Nanobody side chains at a mixed helix and strand site on a glycosyltransferase

This site sets greasy side chains among histidines, charged groups and exposed backbone, so a binder has to cover nonpolar surface without stranding polar atoms away from water. The target is a glycosyltransferase from Acidithiobacillus ferrooxidans, possibly just one domain of it, and the binder is a 126-residue nanobody. All structures and outcomes here are computed by prediction, and none is measured.

Target sequence: MTASIIVPCHNESGSLQTLYTRVRAVMDEAGEPWEMICVNDGSGDDTLLQLIALHHQDRRVRVIDLSRNFGKEAALTAGLDAAQGEAAIPLD

Starting nanobody: QVQLVESGGGLVQAGGSLRLSCAASGRISGVNAYGWFRQAPGKEREIVGAIRRNGTPTYYADSVRGRVTISRDYAQNTVYLQMNSLKPEDTAVYYCAAIEIYRGGLLYLLKVEFYWGQGTQVTVSS

The predicted pose of the binder on its target:
Amino acid sequence: MTASIIVPCHNESGSLQTLYTRVRAVMDEAGEPWEMICVNDGSGDDTLLQLIALHHQDRRVRVIDLSRNFGKEAALTAGLDAAQGEAAIPLD
Amino acid sequence: QVQLVESGGGLVQAGGSLRLSCAASGRISGVNAYGWFRQAPGKEREIVGAIRRNGTPTYYADSVRGRVTISRDYAQNTVYLQMNSLKPEDTAVYYCAAIEIYRGGLLYLLKVEFYWGQGTQVTVSS
């Protein structure tokens, strides 16, 4: 069963790499196909560049880039709408 | 299509410095960011850092943070990577990348295209 991990991101420069590492570890140990949909919610720091780097490193990371900061609920909704997995797991 | 030519690689002693250059030409109007990547023998290509088209923000991988700086010369369409305090583990082929970022459709899902130069070798002796 494919899982979609939905991650709203606003100014996550300091936390994004650690979060990705933990998600990969948990999901790879589970042994099921997975994707991580990161929603860049109008970040002003290097969050989007980090997301592009993660996408290059691991294509299971997918990125939604919102035109401005719409807030966590809207970002989660956008990610859920893009999810291709049979189960979706929002992360706050 | 954008074309990229890297230069400035070479052999340097540990603790030394190098400045790499990446001259961009051709279709540059579509480029949203430039990146420097590297590939050591037997390893996958990894990001070193990136810079948005307008010069900010910049991003640097943890393995090089504090030791590298990316900058641009807009008049010459050139991207630089200044590397200081070089270590033997920095030995790799360094690639410049032009990064085109597209928002697709209703969901704003990014499509990211990477255009690569041919690379320049950096060798750091112990």

Numbering runs sequentially along each chain and follows no antibody scheme. Each trial builds on the running best and is compared with it.

Trial 1. The nanobody variant with alanine 50 to tryptophan, in CDR2, is predicted to engage the target far less strongly than the running best, here the starting design. Ala50 rests against the target's helical Leu49, whereas the variant cannot be placed reliably. A methyl group already reaches that leucine, so an indole probably has no room.

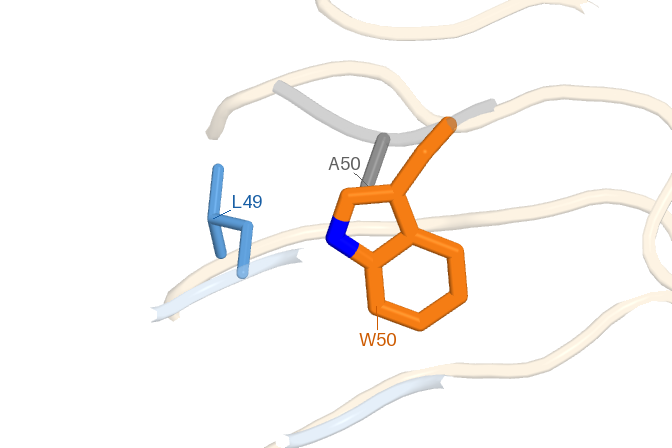
Alanine 50 to tryptophan beside target Leu49, with the old side chain gray, the new one orange and target residues blue, as in all the close-ups. In every panel, a dashed line is a polar contact in that particular model; the text goes by what most predictions agree on, which may be fewer bonds.

Trial 2. Two CDR3 swaps come together, isoleucine 101 to glycine and phenylalanine 114 to tyrosine, and their predicted effect on engagement is a large drop. Ile101 and Phe114 both cover the target's Ile52, and Phe114 also meets its His56. The variant has no dependable pose. Glycine removes a nonpolar side chain and loosens the loop while tyrosine adds a hydroxyl, and either could be responsible.

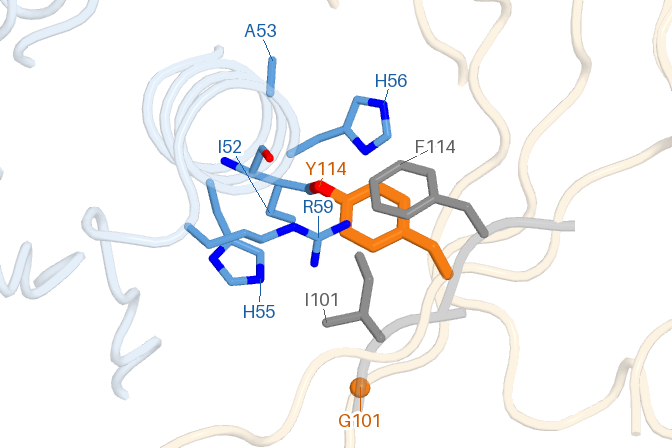
Isoleucine 101 to glycine and phenylalanine 114 to tyrosine, with target Ile52, Ala53, His55, His56 and Arg59.

Trial 3. With phenylalanine 114 to serine alone, predicted binding is judged far worse than the running best's. The ring that lay against target Ile52 and His56 is gone, and the docking becomes uncertain. Serine is small and polar, so it likely cannot replace that broad cover on the helix.

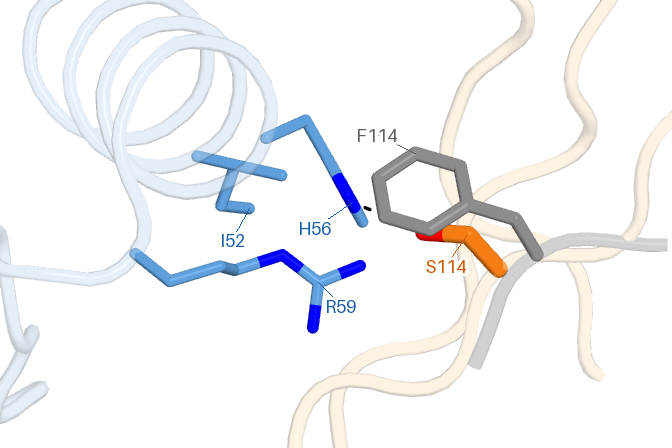
Phenylalanine 114 to serine, with target Ile52, His56 and Arg59.

Trial 4. The tyrosine 102 to arginine variant is expected to engage about as strongly as the running best. Neither side chain at this CDR3 position keeps a consistent hold on the target, which may be why trading a ring for a charge matters so little. The starting design stays.

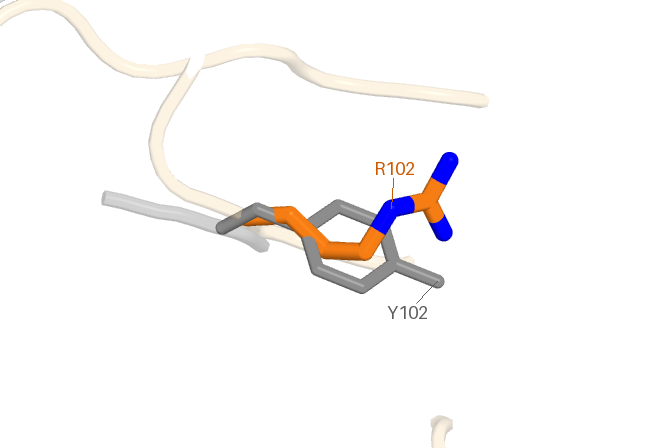
Tyrosine 102 to arginine, with no target residue near enough to draw.

Trial 5. Swapping valine 112 to isoleucine in CDR3 improves modelled engagement, and this variant becomes the running best. Both residues sit against the target's Ile52 and His55. Isoleucine keeps valine's branching near the backbone and adds a carbon, so it plausibly fills the same space more snugly.

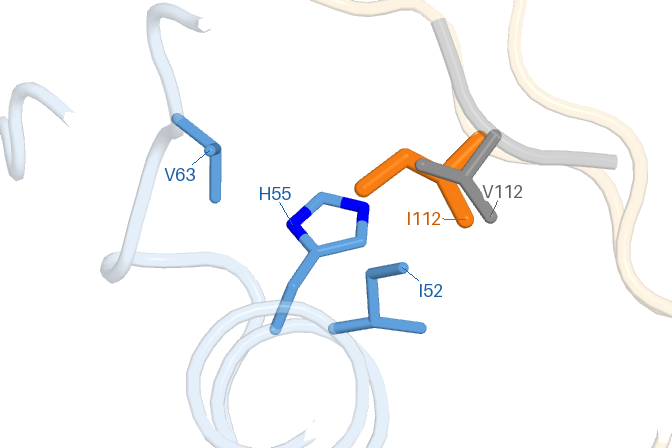
Valine 112 to isoleucine, with target Ile52, His55 and Val63.

Trial 6. Alanine 50 to tryptophan, now alongside Ile112, is judged far worse in predicted binding. Where the alanine touches target Leu49, the tryptophan again leaves the complex without a trustworthy arrangement. The gain in CDR3 apparently does nothing to relieve crowding at CDR2.

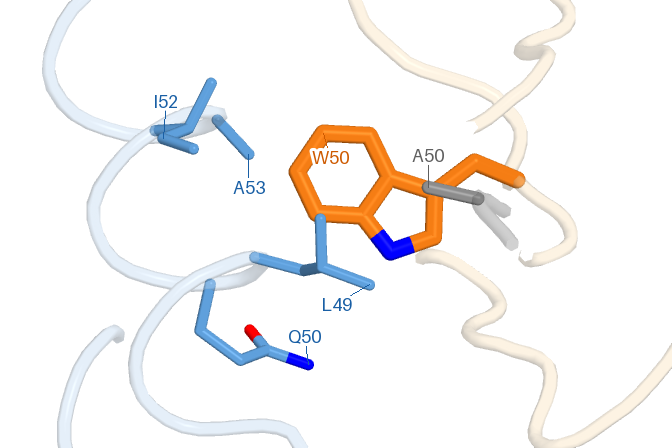
Alanine 50 to tryptophan, with target Leu49, Gln50, Ile52 and Ala53.

Trial 7. The leucine 110 to histidine variant is predicted to engage more strongly and becomes the running best. In CDR3, Leu110 lies against the target's strand residues Val63 and Asp65, with a backbone-to-backbone hydrogen bond to Val63. His110 instead lies against Ile64 and Asp65 and hydrogen bonds to the Asp65 backbone. The nanobody's Ile101 also gains target Leu48 and its Ile112 gains Val63, while its Arg103 loses a salt bridge to Asp65. A polar side chain that satisfies exposed backbone, plus the added nonpolar contact, seems to outweigh that ion pair.

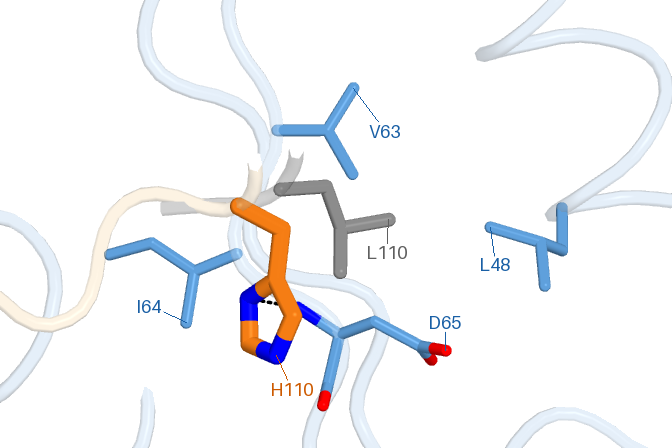
Leucine 110 to histidine, with target Leu48, Val63, Ile64 and Asp65.

Trial 8. Changing alanine 33 to tryptophan in CDR1 sharply reduces predicted engagement, so it is not kept. Ala33 only grazes target Leu49, and the variant has no well-defined docking. A light contact need not mean an empty pocket, and the indole probably crowds either the helix or the nanobody's own loops.

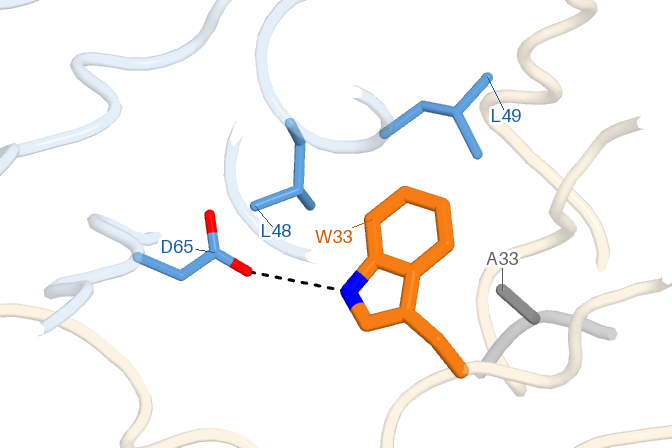
Alanine 33 to tryptophan, with target Leu48, Leu49 and Asp65.

Trial 9. With isoleucine 101 to leucine and leucine 106 to asparagine, both in CDR3, computed binding is judged better, and both swaps carry forward. Leu101 keeps the isoleucine's contacts with target Leu48 and Ile52 and also reaches Asp65. Leu106 has no lasting contact, whereas Asn106 hydrogen bonds to the backbone of target Ala82. Either the reshaped hydrocarbon or the new amide could help, and the trial does not separate them.

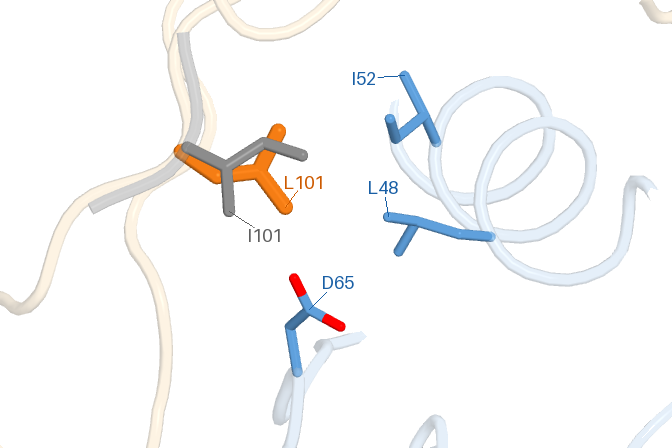
Isoleucine 101 to leucine, with target Leu48, Ile52 and Asp65.

Trial 10. The isoleucine 112 to arginine variant is predicted to engage far less strongly than the running best. Ile112 nestles among the target's Ile52, His55 and Val63, and with arginine no reliable pose emerges. A long, charged side chain is presumably hard to fit into this largely nonpolar nook between helix and strand.

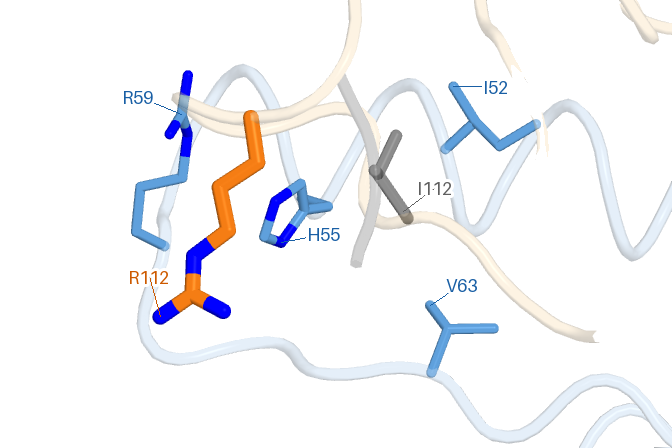
Isoleucine 112 to arginine, laid onto the earlier design's pose, with target Ile52, His55, Arg59 and Val63.

Trial 11. Swapping proline 57 to isoleucine in CDR2 leaves modelled engagement comparable, and proline stays. Pro57 touches the target's loop residues Asp45 and Asp46, while Ile57 touches only Asp46. Neither side chain can pair with a carboxylate, so the lost contact may be worth little.

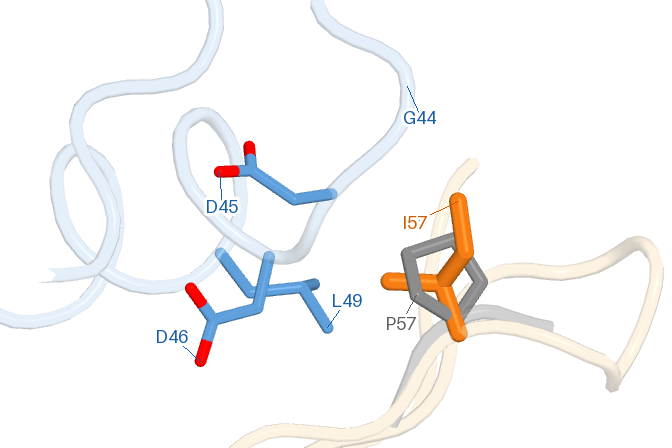
Proline 57 to isoleucine, with target Gly44, Asp45, Asp46 and Leu49.

Trial 12. With serine 29 to aspartate in CDR1, predicted binding is judged about equivalent, and the running best is unchanged. Neither residue makes a persistent target contact, so the added charge probably just faces water.

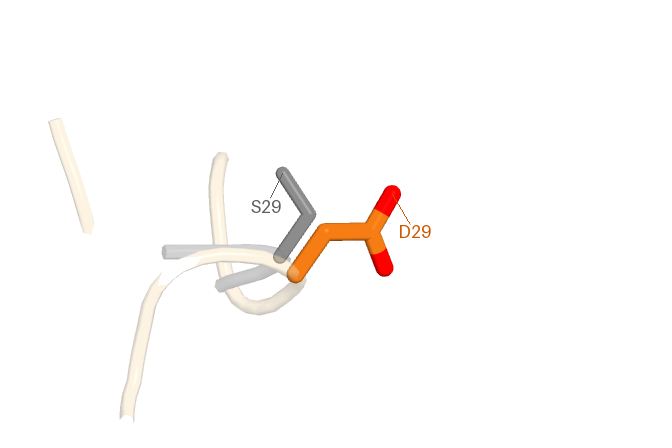
Serine 29 to aspartate, with no target residue within drawing range.

Trial 13. The histidine 110 to asparagine variant is expected to engage about as strongly as the running best, which keeps its histidine. By this stage His110 has the backbone pairing with target Val63 as well as its hydrogen bond to the Asp65 backbone. Asn110 preserves both, though it no longer leans on Asp65, and the nanobody's Tyr108 loses touch with target Ala78. Together with trial 7, this suggests that hydrogen bonding matters more here than the ring does.

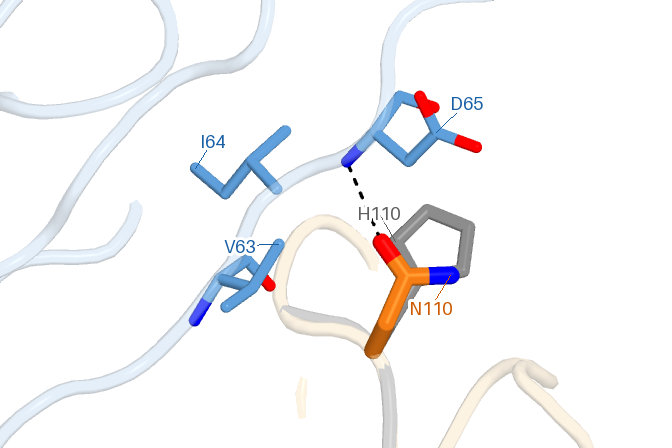
Histidine 110 to asparagine, with target Val63, Ile64 and Asp65.

Trial 14. Changing isoleucine 112 to glutamate greatly reduces predicted engagement. Glu112 keeps target His55, meets Arg62 and hydrogen bonds to the Val63 backbone, but gives up the nonpolar contacts with Ile52 and Val63. The nanobody's His110 also loses its grip on Val63 and Asp65. New contacts from nanobody Asn32, Arg52 and Tyr59 to target Asp65, Leu48 and Ala53, respectively, do not compensate. Since both charges fare badly at 112, the nook appears to need a hydrocarbon.

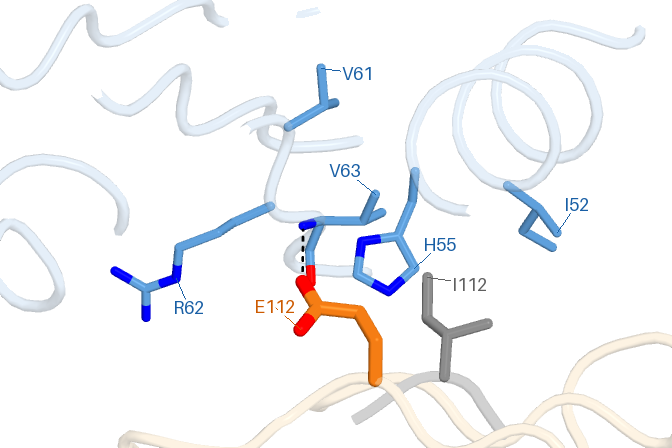
Isoleucine 112 to glutamate, with target Ile52, His55, Val61, Arg62 and Val63.

Trial 15. With isoleucine 51 to methionine in CDR2 and phenylalanine 114 to tyrosine, computed binding is judged worse, and neither is kept. Position 51 just brushes target Leu49 either way. Tyr114 retains the phenylalanine's contacts with Ile52 and His56, adds His55, and hydrogen bonds to the backbone of Ile52 and His56. Those extra contacts do not explain the decline. Burying a hydroxyl may cost more than it returns, but the methionine could also be at fault.

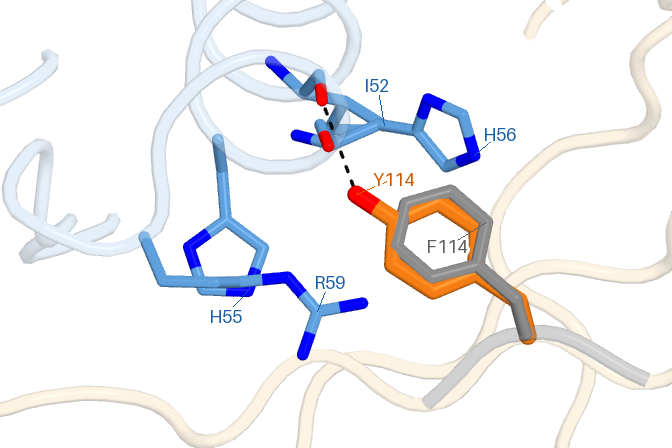
Phenylalanine 114 to tyrosine, with target Ile52, His55, His56 and Arg59.

Trial 16. The variant with leucine 109 to phenylalanine and isoleucine 112 to leucine is predicted to engage less strongly, so both are dropped. In CDR3, Leu109 spans the target's Ile37, Arg62, Ile64 and Ala82, whereas Phe109 keeps only Arg62. Leu112 meets the same residues as the isoleucine. The nanobody's Phe114 gains target His55, but its Leu101 loses Ile52, and its His110 loses the Val63 pairing and no longer rests on Asp65. The loop seems to sit less well, and either swap could cause that.

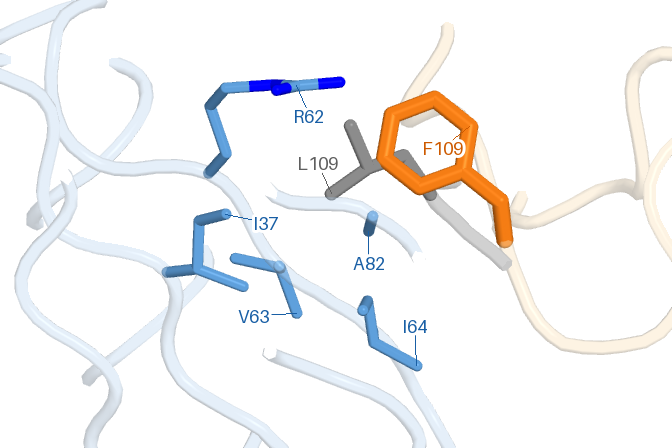
Leucine 109 to phenylalanine, with target Ile37, Arg62, Val63, Ile64 and Ala82.

Trial 17. Glycine 30 to serine and valine 31 to isoleucine in CDR1 come with tyrosine 108 to proline and leucine 109 to tyrosine in CDR3. Together they improve predicted engagement, and all are kept. The CDR1 positions have no stable target contact before or after. Tyr108 touches target Ile64, Ala78, Asp81 and Ala82, while Pro108 touches Ala82 and Gln84. Tyr109 gives up the leucine's contact with Ala82, keeps Ile37, Arg62 and Ile64, and adds a hydrogen bond to Arg62. Proline may steady the loop, and the hydroxyl may anchor a ring that phenylalanine could not, but no swap can be credited alone.

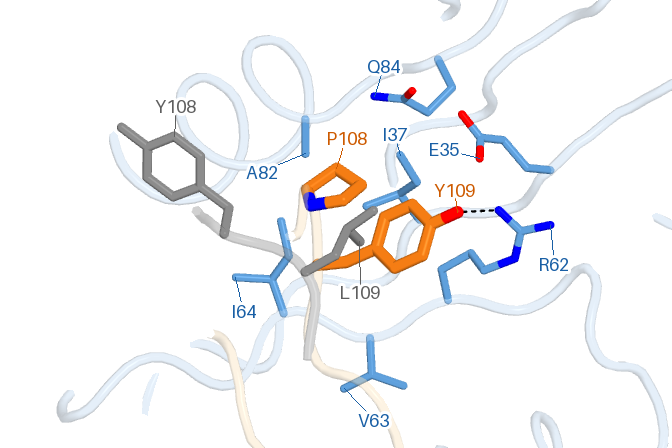
Tyrosine 108 to proline and leucine 109 to tyrosine, with target Glu35, Ile37, Arg62, Val63, Ile64, Ala82 and Gln84.

That variant is the overall best, with far better predicted binding than the start and a confidently modelled interface. It carries Ser30, Ile31, Leu101, Asn106, Pro108, Tyr109, His110 and Ile112.

Final nanobody: QVQLVESGGGLVQAGGSLRLSCAASGRISSINAYGWFRQAPGKEREIVGAIRRNGTPTYYADSVRGRVTISRDYAQNTVYLQMNSLKPEDTAVYYCAAIELYRGGNLPYHKIEFYWGQGTQVTVSS

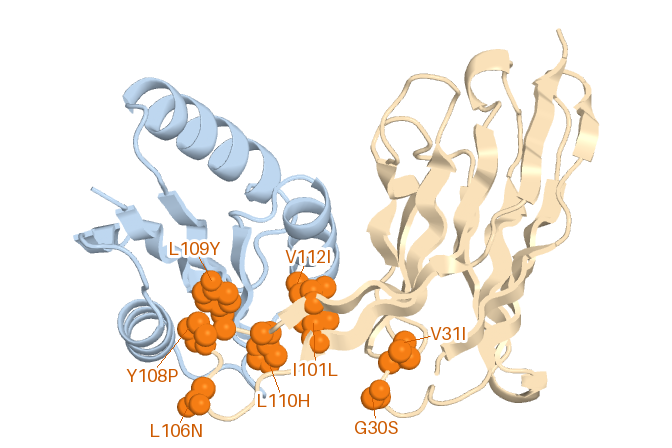
The final complex, with the target pale blue, the nanobody pale orange and side chains that differ from the start as orange spheres.

The predictions favor nonpolar cover around the target's Ile52, supplied by nanobody Ile99, Leu101, Ile112 and Phe114, with the clearest evidence for isoleucine at 112 and a ring at 114. Framework Phe37 and Trp116 flank target His56, and CDR2 covers Leu49. Along the target's strand, the predictions favor histidine or asparagine at nanobody position 110, pairing with the Val63 backbone and hydrogen bonding to the Asp65 backbone. Pro108 and Tyr109, near target Ala82 and Arg62, are supported only as part of a group. The things to avoid, on these predictions, are tryptophan at nanobody positions 33 and 50, either charge at 112, and serine or possibly tyrosine at 114, while the swaps tried at 29, 57 and 102 make little difference.